The binder covered a patch of a bacterial DUF397 domain-containing protein where helices, strands and loops came together, presenting charged and polar groups among hydrophobic side chains. It was a helical minibinder of 80 residues. All structures and effects described here were computed by modelling, and none was measured in an experiment.

Target: MPLDWTRVMDRYDGGVRIPTVAGGKTLEITGVDDTGVHIRNSLWRDVLAREHLEKAAGLIESDRMSRHAGLFVEEYRALVADVRATSAAHVLKDLGYLE

Starting binder: SSEELIRRAIEIVEKVKARNPAARSNAEAALRILRRGLKNGGYMSQEDRMKVFDEISSFLTDEEEAEFVALLRELEALNQ

Modelled complex:
């Protein structure tokens, strides 16, 4: 099932802090629009592209990428994008795609 | 120097790798980028600095994160 971007926008509207995969820390989401999820850390603001998140979710749902957080980052770098893989993992876990 | 800053960043990442098996893949990816910066005379692009931080920051203690951020900011200033 493709990632429902309306649900993503509803969940992250107005910004939110979500837990990291490892726990103990948070990722700050500052907002969301039809192009991506906007994030911030101590150094930079950035955007997780909608296209990348949709691609990763699709691969997970079709069993072509692992749902295990420990394997996700390497597979995401190879199959989706070699940037922001760890932040993408935090978001996809929060959305229920990773275990 | 830029190289010294990168060596200090490497030391932090090596410590994380040694203490946390779950961070191994992320730490190795960060180390590859940092070591490439050393081979390139201490230069790291903004994209490389951002990628390193994305890889490792969730595994750092608060104190390590503050130090890592300071190292990357200082490196940015020297690379400009």
């Amino acid at each position: 099932m493709p990632l429902d971007w309306t649900r993503v926008m509803d969940r992250y509207d107005g910004g939110v802090r979500i837990p990291t995969v490892a726990g103990g820390k948070t990722l700050e989401i500052t907002g969301v629009d039809d192009t991506g999820v906007h994030i911030r850390n101590s150094l930079w603001r950035d955007v997780l592209a909608r296209e990348h998140l949709e691609k990763a979710a699709g691969l997970i749902e079709s069993d072509r990428m692992s749902r295990h957080a420990g394997l996700f980052v390497e597979e995401y770098r190879a199959l989706v994008a070699d940037v922001r893989a760890t932040s993408a993992a935090h978001v996809l876990k929060d959305l229920g795609y990773l275990e | 120097s830029s190289e010294e800053l990168i060596r200090r960043a490497i030391e932090i990442v090596e410590k994380v790798k040694a203490r946390n098996p779950a961070a191994r893949s992320n730490a190795e990816a960060a180390l590859r980028i940092l070591r490439r910066g050393l081979k390139n005379g201490g230069y790291m692009s903004q994209e490389d600095r951002m990628k390193v931080f994305d890889e490792i920051s969730s595994f750092l203690t608060d104190e390590e994160e503050a130090e890592f951020v300071a190292l990357l900011r200082e490196l940015e200033a020297l690379n400009q």

The binder's third helix lay across the patch, flanked by contacts from its second and fourth. Each step altered the running best, initially this starting design, and was compared with it.

The first step was Q46E + E47W, in the third helix. Binder Q46 had no steady partner, and E47 only grazed target V83. The pair was expected to reduce affinity and was dropped. The variant could not be placed confidently on the target, and the sparse original contacts did not explain why.

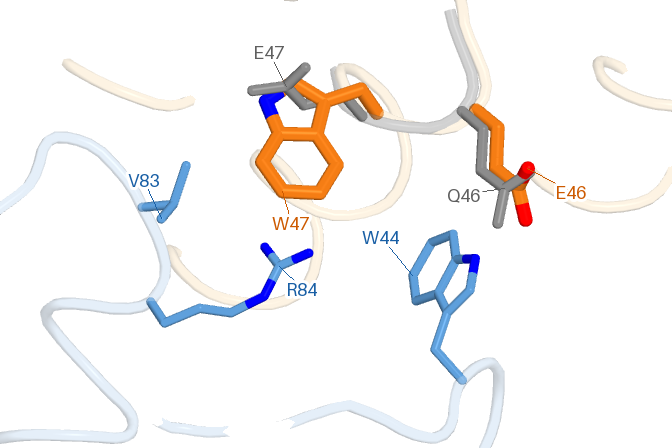
Binder Q46E + E47W near target W44, V83 and R84, with old side chains in gray, new ones in orange and target residues in blue. Only one of the repeated predictions is pictured each time, with dashes for its possible hydrogen bonds; the text goes by what most predictions agree on, which may be fewer bonds.

E55P replaced a third-helix glutamate that formed a salt bridge with target R77. This too was expected to reduce affinity, and no reliable binding arrangement emerged. Proline lacks both the charge and the backbone NH that a helix uses for hydrogen bonding, so either loss could have mattered. The glutamate stayed.

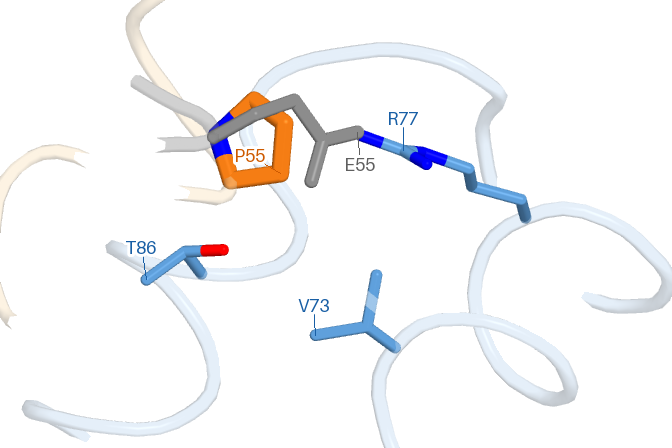
Binder E55P beside target V73, R77 and T86.

In M50K + S57Y, binder M50 had rested against target W44, D46 and R84, while the backbone of S57 hydrogen-bonded to target K25. The combination was expected to enhance affinity and became the running best. K50 still lay against W44 and R84, despite sharing the latter's charge, and added a salt bridge to D46. Y57 leaned on K25 and hydrogen-bonded to the backbone of target T26, and binder E47 gained a salt bridge to R84. The added polar pairings probably helped, though neither substitution could be credited alone.

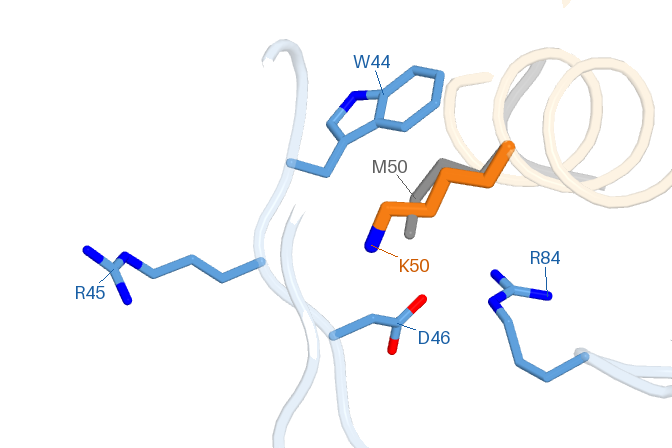
Binder M50K among target W44, R45, D46 and R84.

R73I altered a fourth-helix arginine that packed against target L43 and hydrogen-bonded to the backbone of target S42. The substitution was expected to reduce affinity, so arginine was retained. Isoleucine preserved the packing but lost the bond, suggesting that this loop was better served by a long side chain with a polar tip.

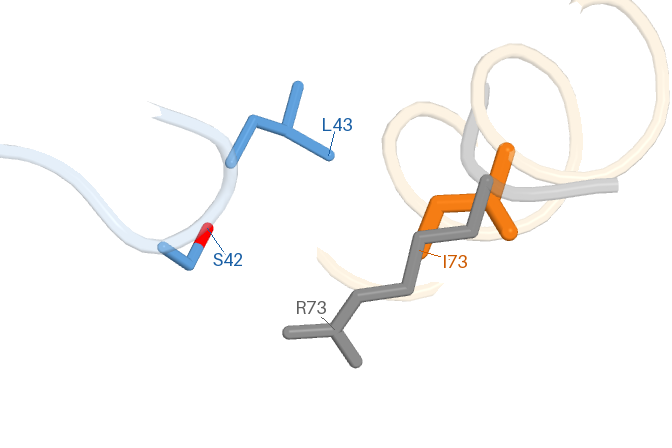
Binder R73I next to target S42 and L43.

Next came K51Y, at a third-helix lysine paired with target D82. It was expected to enhance affinity and joined the running best. Tyrosine hydrogen-bonded to target R77 and packed against V83. Elsewhere, binder E65 gained a bond to target S42, while binder D54 lost its bond to the target T86 backbone and Y57 its packing on K25. A ring offering both nonpolar surface and a hydroxyl apparently outweighed the salt bridge.

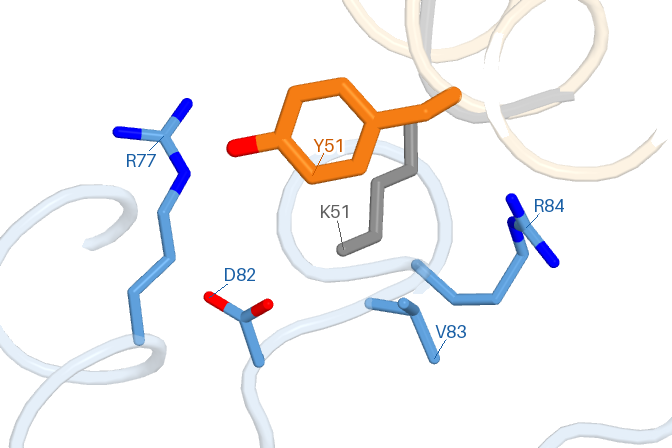
Binder K51Y with target R77, D82, V83 and R84.

E28R + K50N changed a second-helix glutamate with no lasting target contact and a lysine that by then packed only against target W44. Together they were expected to enhance affinity greatly, and both were carried forward. R28 formed a salt bridge with target E74, while N50 packed against W44 and bonded to it through the binder backbone. Reversing the charge near an acidic residue plausibly helped, but the two contributions were not separated.

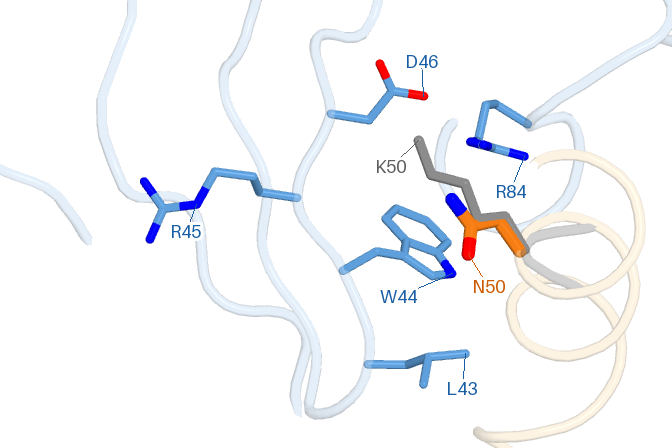
Binder K50N near target L43, W44, R45, D46 and R84.

Y51K restored lysine where tyrosine had engaged target R77 and V83. The reversal was expected to reduce affinity sharply and was discarded. Lysine recovered its salt bridge with target D82, but the tyrosine's contacts vanished, as did the packing of binder S25 on target E74 and binder R73 on target L43. This supported the inference that bridging R77 and V83 was worth more than pairing with D82.

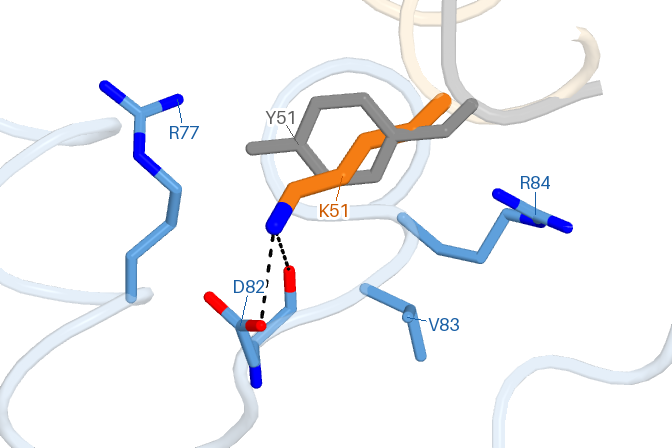
Binder Y51K beside target R77, D82, V83 and R84.

F53M + Y57N replaced two third-helix rings. Binder F53 had packed against target N41 and L43, and Y57 had touched N41 and bonded to the T26 backbone. Affinity was expected to be much reduced, and both rings were kept. Methionine reached N41, L43 and also W44, while asparagine bonded to target K25, which lost its salt bridge with binder D62. Rigid aromatic surfaces may have fitted here better, although either substitution could have caused the decline.

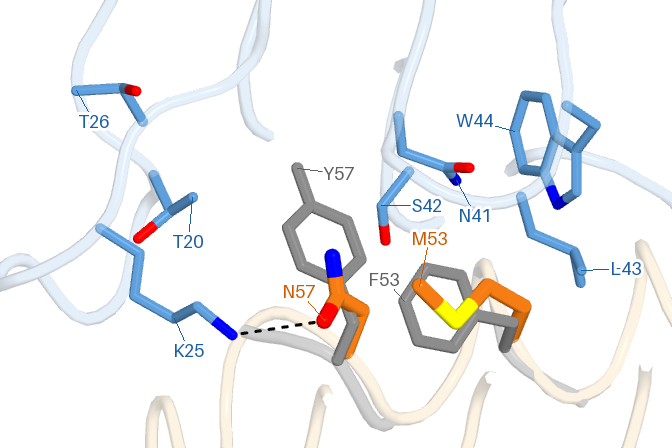
Binder F53M + Y57N with target T20, K25, T26, N41, S42, L43 and W44.

A29P fell in the second helix, at an alanine that just brushed target R77. It was expected to leave affinity about the same and was not adopted. Proline made equally scant contact, and binder S25 lost its hydrogen bond to target E74. This peripheral position seemed able to accommodate a residue that often disturbs helices.

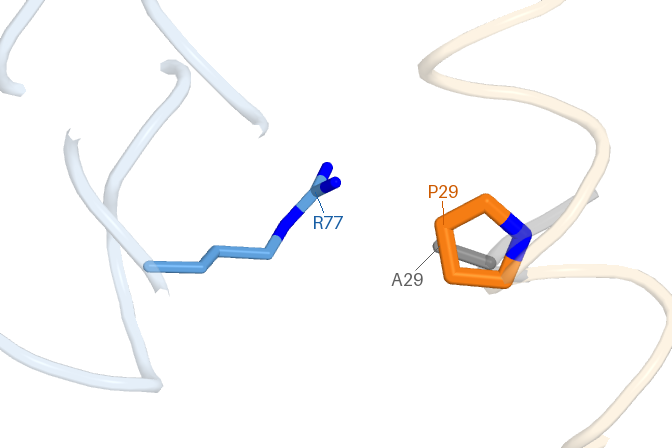
Binder A29P near target R77.

N50A shortened the asparagine that packed against target W44 and bonded to it through the backbone. A large reduction in affinity was expected, so asparagine remained. Alanine still touched W44, and binder R49 and F53 now did too, but the backbone bond and the packing of binder D54 on W44 disappeared. Since alanine has the same backbone groups, the asparagine side chain probably acted indirectly, by positioning the helix.

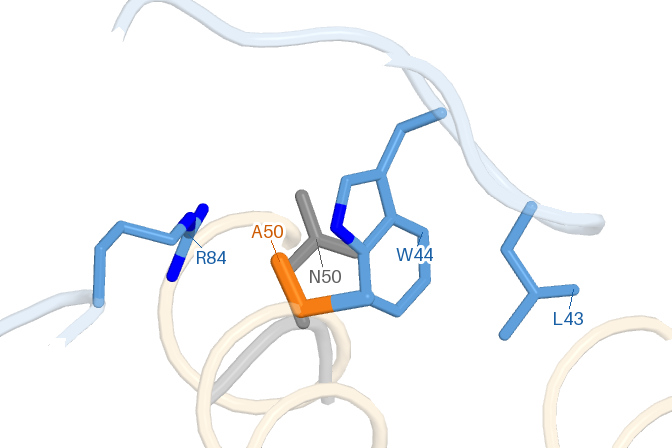
Binder N50A against target L43, W44 and R84.

The next step, F53L + E55R, replaced the ring on target N41 and L43 and the glutamate that engaged target R77 and T86. It was expected to reduce affinity severely and was set aside. Modelling yielded no dependable complex. An arginine facing R77 would turn attraction into repulsion, a plausible cause, though the smaller leucine might also have contributed.

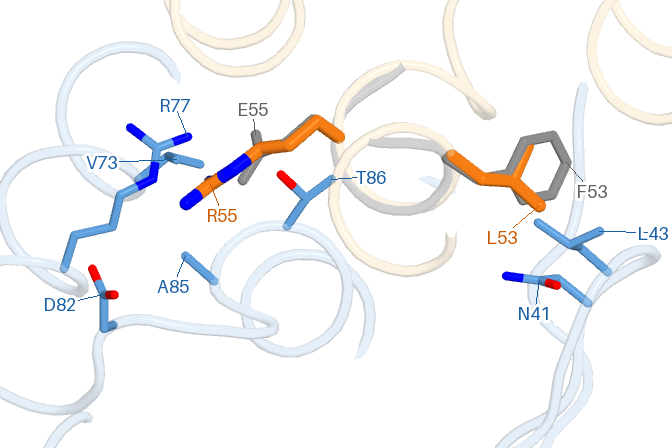
Binder F53L + E55R, overlaid on the earlier design's pose, with target N41, L43, V73, R77, D82, A85 and T86.

R28L + D54W involved the arginine paired with target E74 and a central aspartate that packed against target W44 and R84 and hydrogen-bonded to S87. This pair was expected to reduce affinity considerably, and neither was kept. Leucine found no stable partner. Tryptophan touched target L27, I39, R40, N41, D46 and R84, but the S87 bond was gone, along with hydrogen bonds from binder N50, Y51 and Y57. The wider contact apparently failed to repay the polar losses at both sites.

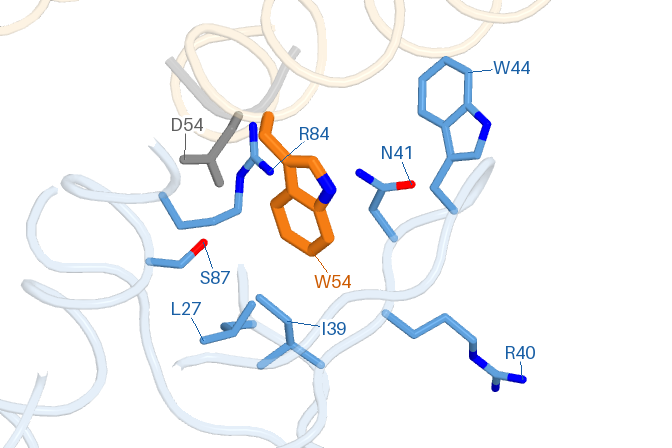
Binder D54W among target L27, I39, R40, N41, W44, R84 and S87.

D54F changed only that aspartate, with its contacts to target W44, R84 and S87. It was likewise expected to reduce affinity greatly and was rejected. The ring reached target L27, I39, R40 and N41 instead. Binder N50 exchanged its backbone bond to W44 for a bond to target D46, and binder E65 lost its bond to target S42. Both aromatic replacements thus pointed to a site suited to a small polar side chain, where bulk rearranged neighbouring contacts.

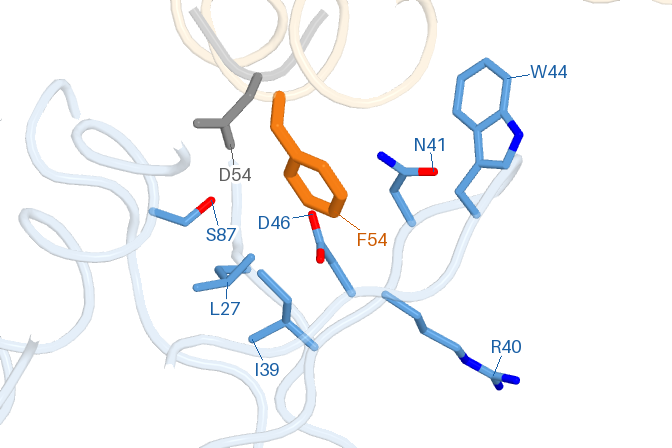
Binder D54F among target L27, I39, R40, N41, W44, D46 and S87.

Y51F + E55Q removed a hydroxyl and a charge, both directed at target R77. The tyrosine had also touched target V83, and the glutamate had bonded to T86. The pair was expected to reduce affinity steeply and went no further. Phenylalanine only skimmed R77, glutamine kept just the T86 bond, and binder S25 and N26 lost their bonds to target E74 and T86. Leaving R77 without either polar partner was the likely cost, since side-chain shape had hardly changed.

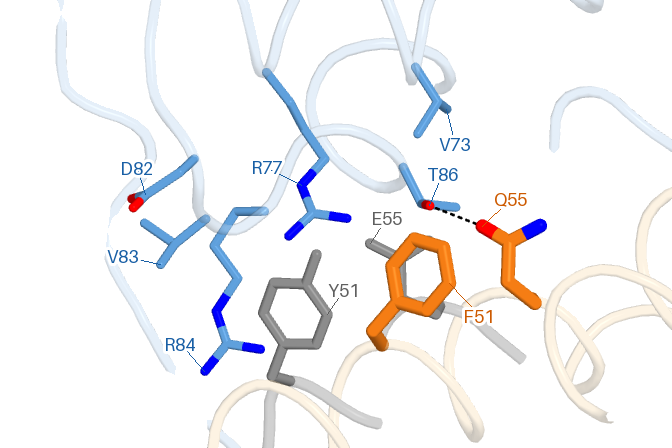
Binder Y51F + E55Q with target V73, R77, D82, V83, R84 and T86.

In S58K + V69A, the binder's serine had sat against target T20, and its fourth-helix valine had lightly touched target S42 and L43. The expected effect was a much reduced affinity, so the running best stood. The variant's placement on the target was uncertain. Lysine may have been too long for the space by T20, or repelled by target K25, but an effect of the smaller alanine could not be excluded.

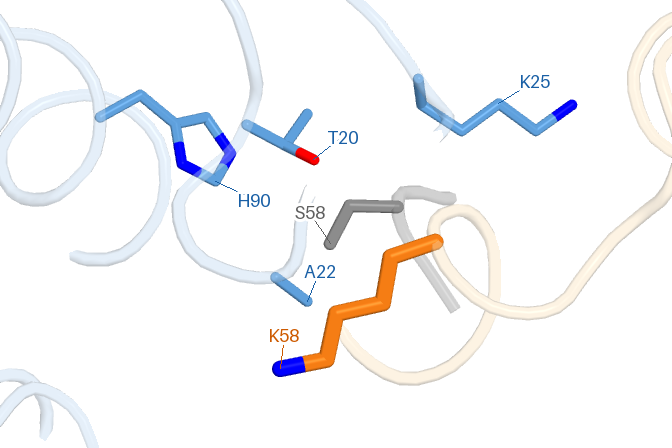
Binder S58K near target T20, A22, K25 and H90.

Y51K + Y57S returned two tyrosines to their starting identities, one from beside target R77 and V83, the other from beside target T26 and N41. This was expected to reduce affinity strongly and was not retained. K51 bonded to the backbone of target D82, and S57 scarcely reached target K25. Because Y51K alone had already carried a large predicted penalty, the result could not establish the worth of Y57.

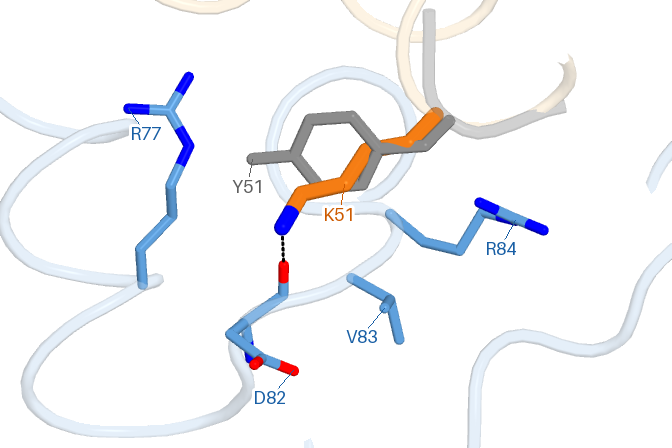
Binder Y51K alongside target R77, D82, V83 and R84.

F53Y + E55Q added a hydroxyl to the ring on target N41 and L43 and neutralised the glutamate that held target R77 and T86. Affinity was expected to be far lower, and the pair was discarded. No trustworthy arrangement was obtained. Losing the salt bridge fitted the other results at position 55, although a hydroxyl pressed against nonpolar surface might also have been costly.

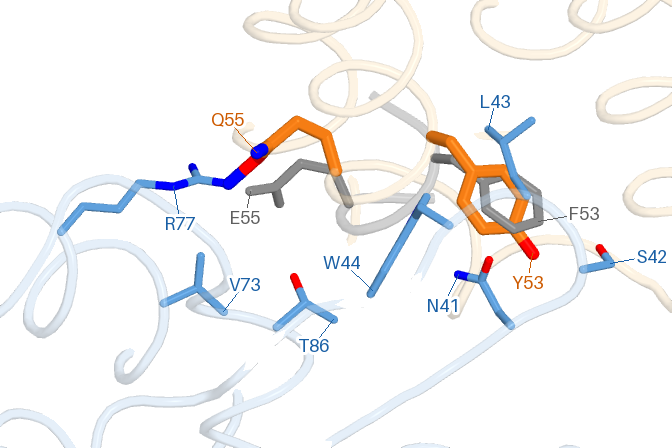
Binder F53Y + E55Q with target N41, S42, L43, W44, V73, R77 and T86.

The best design overall was the one reached with E28R + K50N, differing from the start by E28R + M50N + K51Y + S57Y. Its interface was modelled with confidence, and it was expected to have greatly enhanced affinity over the starting binder.

Final binder: SSEELIRRAIEIVEKVKARNPAARSNARAALRILRRGLKNGGYMSQEDRNYVFDEIYSFLTDEEEAEFVALLRELEALNQ

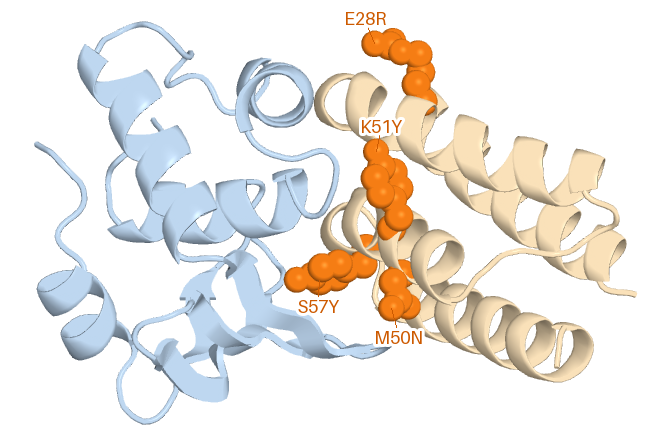
The whole final complex, with the target in pale blue, the binder in pale orange and side chains that differ from the start as orange spheres.

The predictions favored a binder whose third helix combined packing with well-placed polar groups. Substitutions made singly gave the clearest evidence: asparagine at binder position 50 against target W44, tyrosine at 51 between target R77 and V83, a small acidic residue at 54 bonded to target S87, and, in the fourth helix, arginine at 73 reaching the target backbone at S42 and L43.

With less certainty, the predictions also favored glutamate at binder position 55 opposite target R77, arginine at 28 opposite target E74, phenylalanine at 53 on target N41 and L43, tyrosine at 57 by the target T26 backbone, and a small residue at 58 against target T20. They argued against aromatic bulk at 54, lysine at 51, proline or loss of the negative charge at 55, and trading the polar side chains at 50 and 73 for plain hydrocarbon.